The target is an archaeal flavin reductase family protein.

Target sequence: MESELMREVELSDARFLLYPKSVVLVTSKAGEKENVLSVAWHMPTSHEPPLVLISIAFHRFSHELIKKGGEFVINVPPKELLPAVELCGSVSGRSIDKFEKAGLTKIPSKKVSPPSIKECIAHVECRVVDSFITGDHEVFVGEVVYAQAEEGVFENGSFTLRERTPLLFLGGDEYTYCTERLESGR

Starting binder sequence: RTFDLRNPADYEELSRLAAGMTAEEVIQVFRENVIDDGEFEGGRSTSPADQAFRELFRRARERERAAQ

Predicted starting complex, target first:
Amino acid sequence: MESELMREVELSDARFLLYPKSVVLVTSKAGEKENVLSVAWHMPTSHEPPLVLISIAFHRFSHELIKKGGEFVINVPPKELLPAVELCGSVSGRSIDKFEKAGLTKIPSKKVSPPSIKECIAHVECRVVDSFITGDHEVFVGEVVYAQAEEGVFENGSFTLRERTPLLFLGGDEYTYCTERLESGR
Amino acid sequence: RTFDLRNPADYEELSRLAAGMTAEEVIQVFRENVIDDGEFEGGRSTSPADQAFRELFRRARERERAAQ
């Protein structure tokens, strides 16, 4: 068997070499306005305090709501919510109610004003503590002020991967999910 | 006026108007006057509105740097 040769990838595609990524539904609120959008560009960035970030383009409706409202919720969808994730990522919430259109049920969050999504398997509630511009996006750094997961889905610091498992994005128009755990040496 | 950037004529008109805009004004016109055809960060953003925003924003930034 011959060794595999490396191939050059266009710089405009380089980010996809870091996929698959979990795709989440981010909810936001300012005054009476609410929105939900699909986000693969998120990252935990600190243990103490517990910080996560999201990267949002300037022209998104959610950018306005997060900037004004200073809060957001990361909702982790199970793989069965793929149609809702696709819809939330393919239309603007400026003139339509994306929760209604996507069949998503809003429930009150515990610590922040934006709603949580009932059909999701985890909710991470965040208050914005910092932000900075990265080219055509603004990164919002949120302190985690509340987190919960559906019973049986998250145990001992990881998803169980039984019935309800997180949705992964491969890039392009393709998705996947994890089906089994690999054996660890420890 | 509302622009639908899936229509090349709308892109050409907006591009001409944007030649006189600052980067902040490009952001605002995309918020107020452009039909947004996607809200997926880190996804498959080949949407005409997203592509147009990146190009027109880039041009505005280049004009601002050249004026310094």

Every structure and binding outcome described here is computed, not measured.

## Trial 1: I27→W

In silico, I27→W in the binder's second helix should leave affinity about where it is. Tryptophan rests against target F58 just as isoleucine does, so the larger ring finds no new partner, while binder D36 slips away from target S92. The starting design remains the running best.

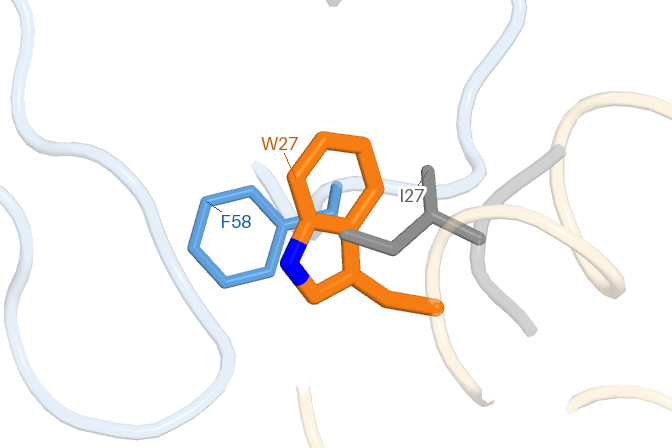
I27→W beside target F58, with the old side chain in gray, the new one in orange and target residues in blue. Dashes in these pictures mark polar contacts in a single prediction; the discussion ignores those that don't recur across predictions.

## Trial 2: G42→L

The affinity prediction for G42→L, in the binder's loop, is a decline from the running best. Glycine hydrogen-bonds through its backbone to target Y19, whereas the leucine variant cannot be placed reliably on the target. The loop may need glycine's small size or backbone freedom, but there are no new contacts to check this against. G42 stays.

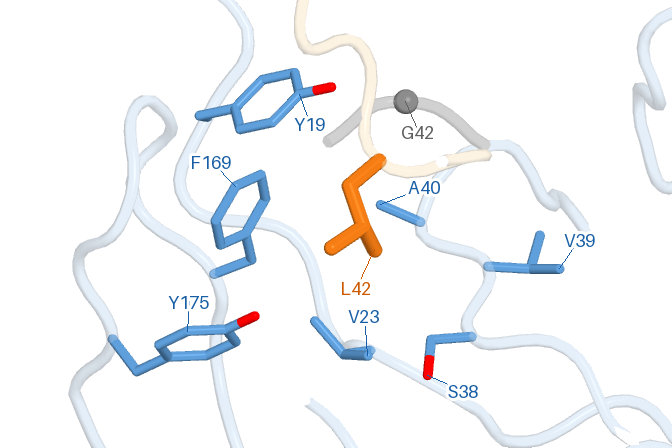
G42→L with target Y19, V23 and F169.

## Trial 3: E39→D

Binding with the loop swap E39→D is predicted to improve. Aspartate keeps the hydrogen bond to target N35, the salt bridge to K98 and the backbone pairing with S38 and G89. It gives up glutamate's contacts with target R60, F61, S92 and G93, and nestles against L37 and G89. The shorter acid probably fits this site more comfortably.

Elsewhere, binder R31 gains a salt bridge to target E64, and binder D36 trades its salt bridge to target R60 for a hydrogen bond to S92. This design becomes the running best.

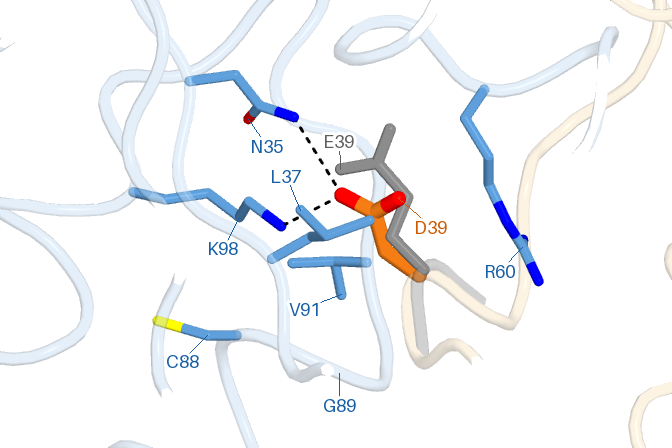
E39→D among target N35, L37, G89 and K98.

## Trial 4: F53→T

In silico, F53→T in the binder's third helix should lower affinity. Threonine still meets target H59, but a small polar side chain presumably covers the histidine less well than a phenyl ring. Binder R31 also loses its hydrogen bond to the target F58 backbone and its packing against H59 and E64. F53 is kept.

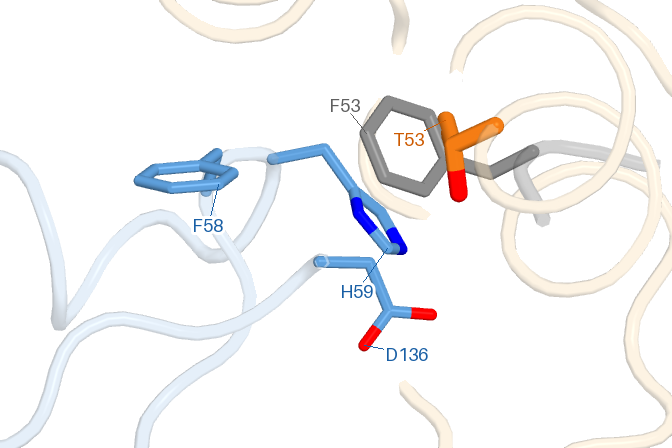
F53→T near target F58, H59 and D136.

## Trial 5: E41→W

For the loop swap E41→W, predicted affinity falls far below the running best. Glutamate pairs its backbone with target S38 and A40, forms a salt bridge with R60, and hydrogen-bonds to H137 and the backbone of A57. With tryptophan, no dependable binding arrangement emerges. A bulky, uncharged ring is probably unable to replace the acid in this polar network, and the swap is dropped.

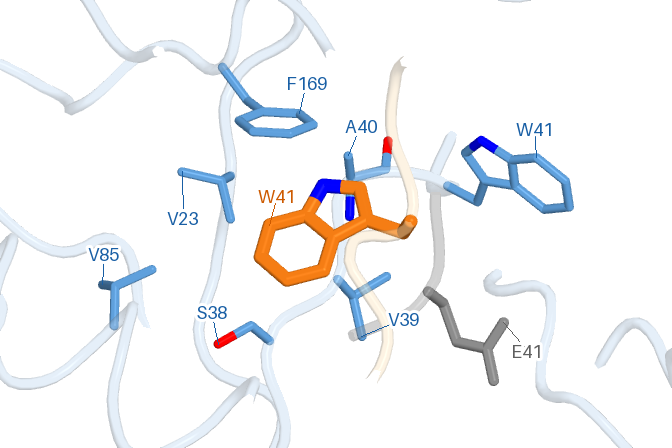
E41→W laid onto the earlier design's pose, with target S38, V39, A40 and W41.

## Trial 6: E41→R

Binding with E41→R is expected to worsen sharply. The binder's position again becomes uncertain, leaving no trustworthy contacts for arginine. It is long and polar, but its positive charge would likely be unwelcome beside target R60, glutamate's salt-bridge partner. Together with the tryptophan result, this suggests a site suited to glutamate's size and charge. E41 stays.

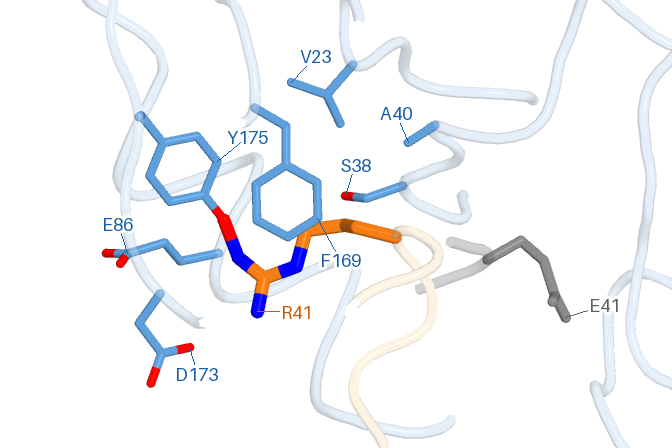
E41→R with target S38, A40, E86 and D173.

## Trial 7: R44→Q

In silico, the loop swap R44→Q should not appreciably alter affinity. Arginine only grazes target G172 and D173, while glutamine settles against F16 and G172. Some contacts fade elsewhere, including that of binder R31 with target H59. The positive charge at binder position 44 appears dispensable, but the running best is unchanged and retains R44.

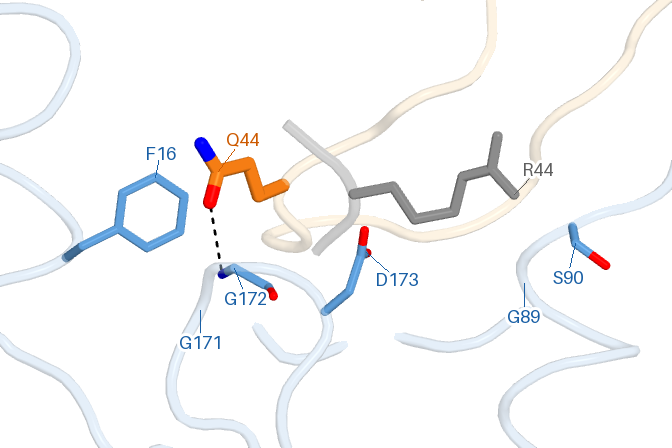
R44→Q near target F16, G172 and D173.

## Trial 8: F40→W

Predicted affinity for the loop swap F40→W shows no real departure from the running best. Tryptophan keeps phenylalanine's contacts with target V23, S38, G89 and F169, reaches V39 and A40, and adds a backbone hydrogen bond to R60. This partly hydrophobic site seems to accept either aromatic ring without rewarding the extra contacts. F40 is retained.

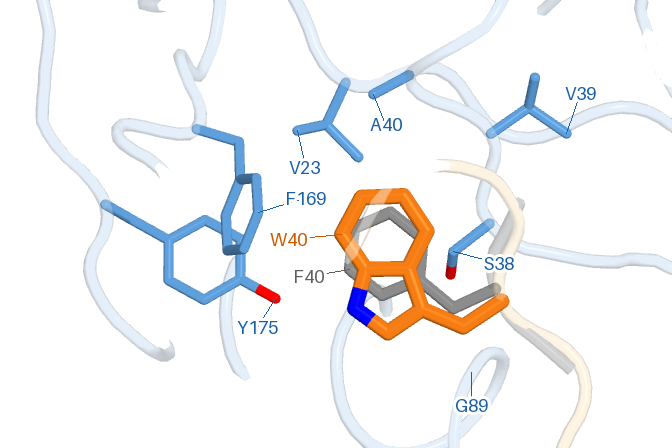
F40→W among target V23, S38, G89 and F169.

## Trial 9: S45→D

Binding with the loop swap S45→D is predicted to improve. Serine and aspartate both merely brush target R15, so the contacts do not explain the gain. Longer-range attraction between the new acid and that arginine is one possibility. D45 joins D39 in the running best.

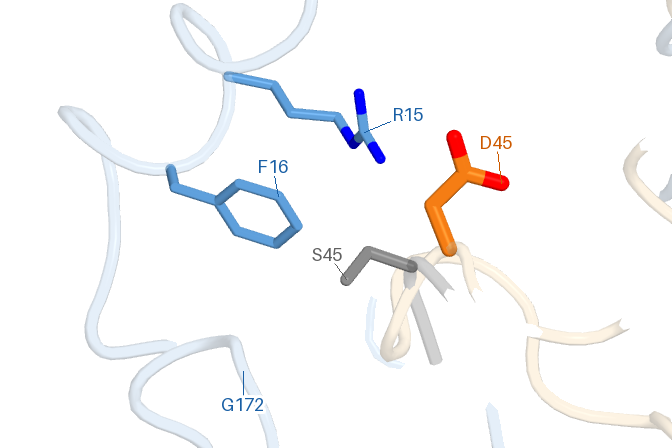
S45→D near target R15, F16 and G172.

## Trial 10: F53→L

In silico, F53→L should weaken binding. Phenylalanine lies against target H59, which leucine hardly reaches, and binder R31 loses its hydrogen bonds to target H63 and the F58 backbone. Since threonine also falls short and also disturbs R31, the ring may both cover the histidine and steady the neighbouring contacts. F53 stays.

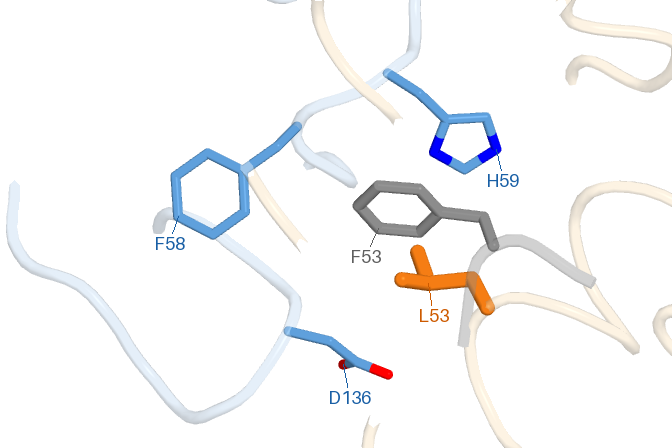
F53→L beside target F58, H59 and D136.

## Trial 11: D39→E and F57→L

The prediction for D39→E with F57→L is a decline in affinity from the running best. Glutamate keeps the links to target N35 and K98 but loses aspartate's close fit against L37 and G89. In the binder's third helix, leucine still touches target D136 but loses phenylalanine's contact with F58. Trial 3 suggests that the return to glutamate contributes, while leucine's share is unknown. Neither swap is kept.

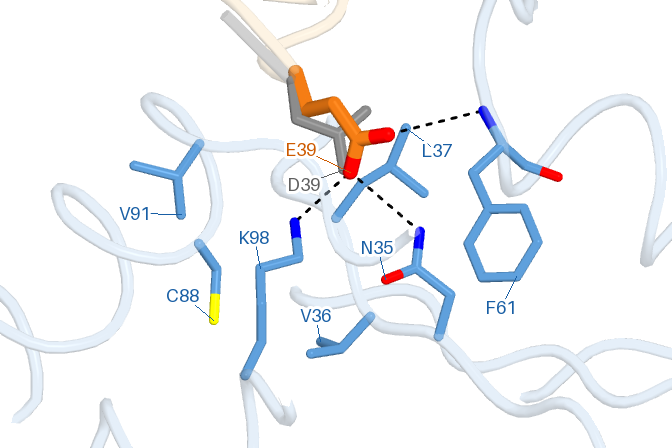
D39→E among target N35, L37, F61 and K98.

## Trial 12: D39→R and R44→K

Binding with D39→R and R44→K is expected to worsen greatly. Binder R39 loses aspartate's whole network with target N35, L37, S38, G89 and K98, making only a backbone hydrogen bond to R60. Binder K44 skims target F16, G172 and D173, without the salt bridge to D173 that arginine makes in the running best. Reversing the charge near target K98 is a plausible cause, though the swaps are not tested separately. Both are discarded.

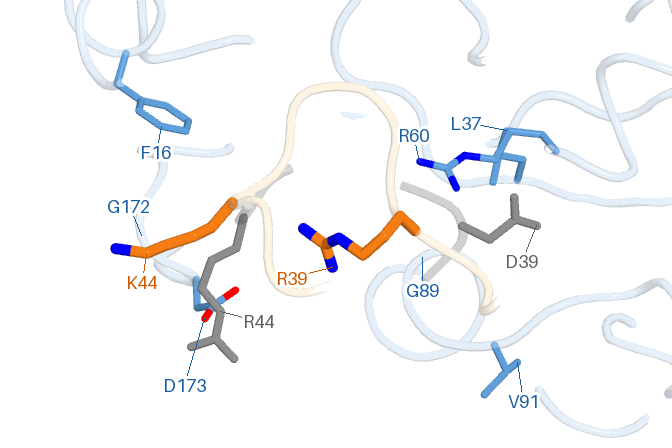
D39→R and R44→K with target F16, L37, R60, G89 and D173.

## Trial 13: D39→W

In silico, D39→W should lower affinity severely. Of aspartate's contacts, tryptophan retains only the backbone pairing with target G89, and neighbouring binder G38 loses its hydrogen bond to target R60. The large ring cannot form a salt bridge with target K98 and is probably too bulky for the space the acid occupies. D39 stays.

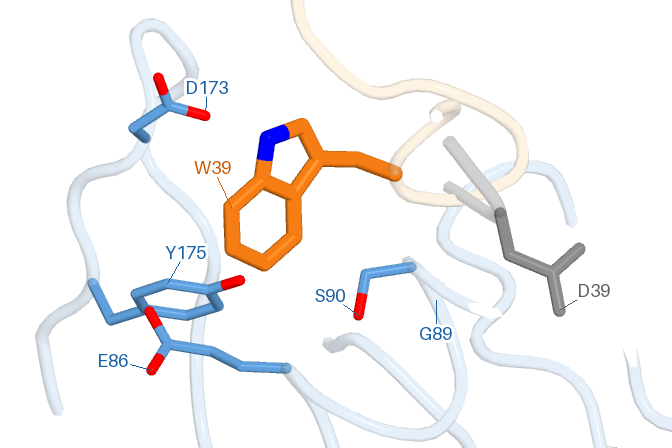
D39→W, with the old binder laid onto the new pose, near target E86, G89 and S90.

## Trial 14: D39→Q and E41→V

For D39→Q with E41→V, computed affinity drops far below the running best. The pair removes the acids that engage target K98 and R60, and the variant has no reliable placement on the target. Losing these charged anchors is a likely explanation, but the effect cannot be divided between the swaps. Both acids are retained.

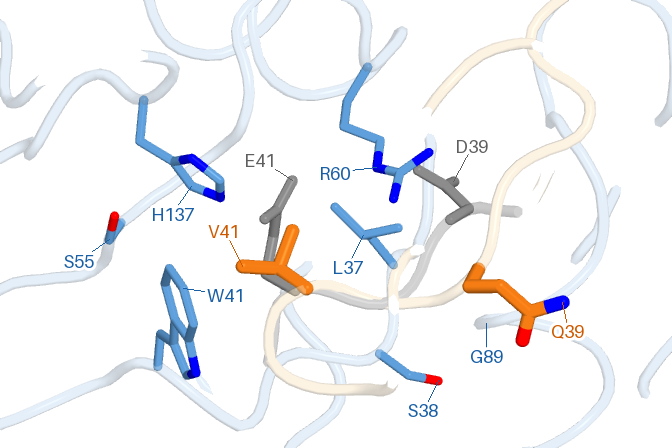
D39→Q and E41→V with target L37, S38, R60 and H137.

## Trial 15: D39→E and L56→F

Binding with D39→E and L56→F is predicted to worsen. Glutamate again reaches target F61 and S92 while giving up the packing against L37 and G89. Binder position 56, in the third helix, makes no consistent contact with the target as either residue. The result fits the preference for aspartate in trial 3, although an indirect effect of F56 cannot be excluded. Neither swap is carried forward.

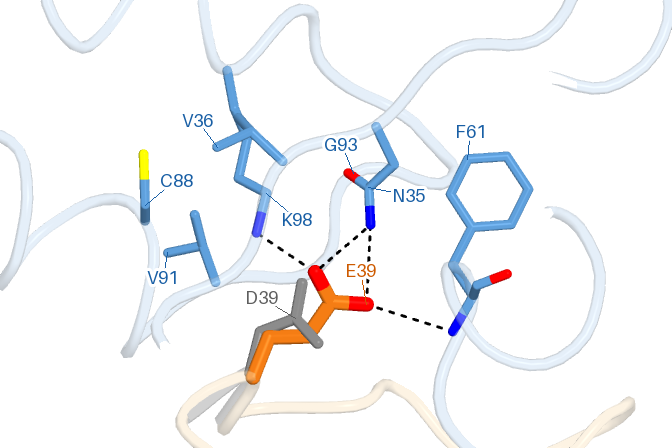
D39→E near target N35, F61, G93 and K98.

## Trial 16: D36→L and R44→Q

In silico, the loop swaps D36→L and R44→Q together should raise affinity. Binder D36 hydrogen-bonds to target S92 and forms a salt bridge with R94. Leucine gives up that bridge but stays against S92, pairing with it backbone to backbone. Binder Q44 exchanges the salt bridge to target D173 for contact with F16 and a hydrogen bond to the G172 backbone, and binder R54 now touches target D136.

R44→Q alone makes little difference in trial 7, which hints at a role for leucine, but that comparison starts from an earlier design. The gain is therefore credited to the pair, and both enter the running best.

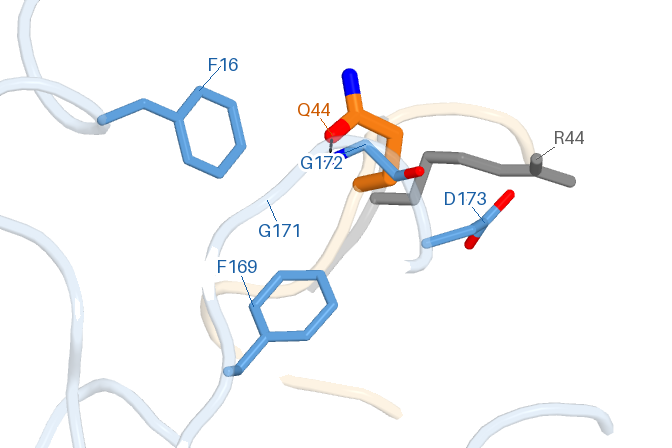
R44→Q beside target F16, G172 and D173.

## The final design and what the target favors

The best design overall carries D36→L, E39→D, R44→Q and S45→D. It is predicted to bind far better than the starting binder, and its interface is modelled with confidence.

Final binder sequence: RTFDLRNPADYEELSRLAAGMTAEEVIQVFRENVILDGDFEGGQDTSPADQAFRELFRRARERERAAQ

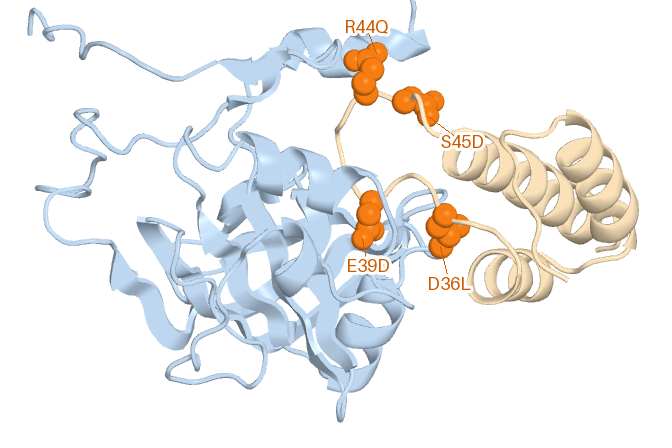
The whole final complex, with the target in pale blue, the binder in pale orange and side chains that differ from the start as orange spheres.

The predictions favor a binder loop that pairs with the target backbone at S38, A40 and G89 and is anchored by acids. Binder position 39 does best with aspartate, facing target N35 and K98, and position 41 with glutamate, facing target R60 and H137. Between them, either phenylalanine or tryptophan suits the surface formed by target V23 and F169. The favored loop also has glycine at 42, aspartate at 45, and leucine at 36 combined with glutamine at 44.

On the binder's helices, the predictions favor phenylalanine at 53 against target H59. Binder I27 and F57 lie against target F58, R31 engages target H63 and E64, and D50 engages target H59 and R60, although R31 and D50 are never varied and F57 is never varied alone.

The changes to avoid most are bulky or positive side chains at binder positions 39 and 41, or removing both acids together. Leucine at 42 and threonine or leucine at 53 also lower predicted affinity, while tryptophan at 27 or 40 brings no clear benefit.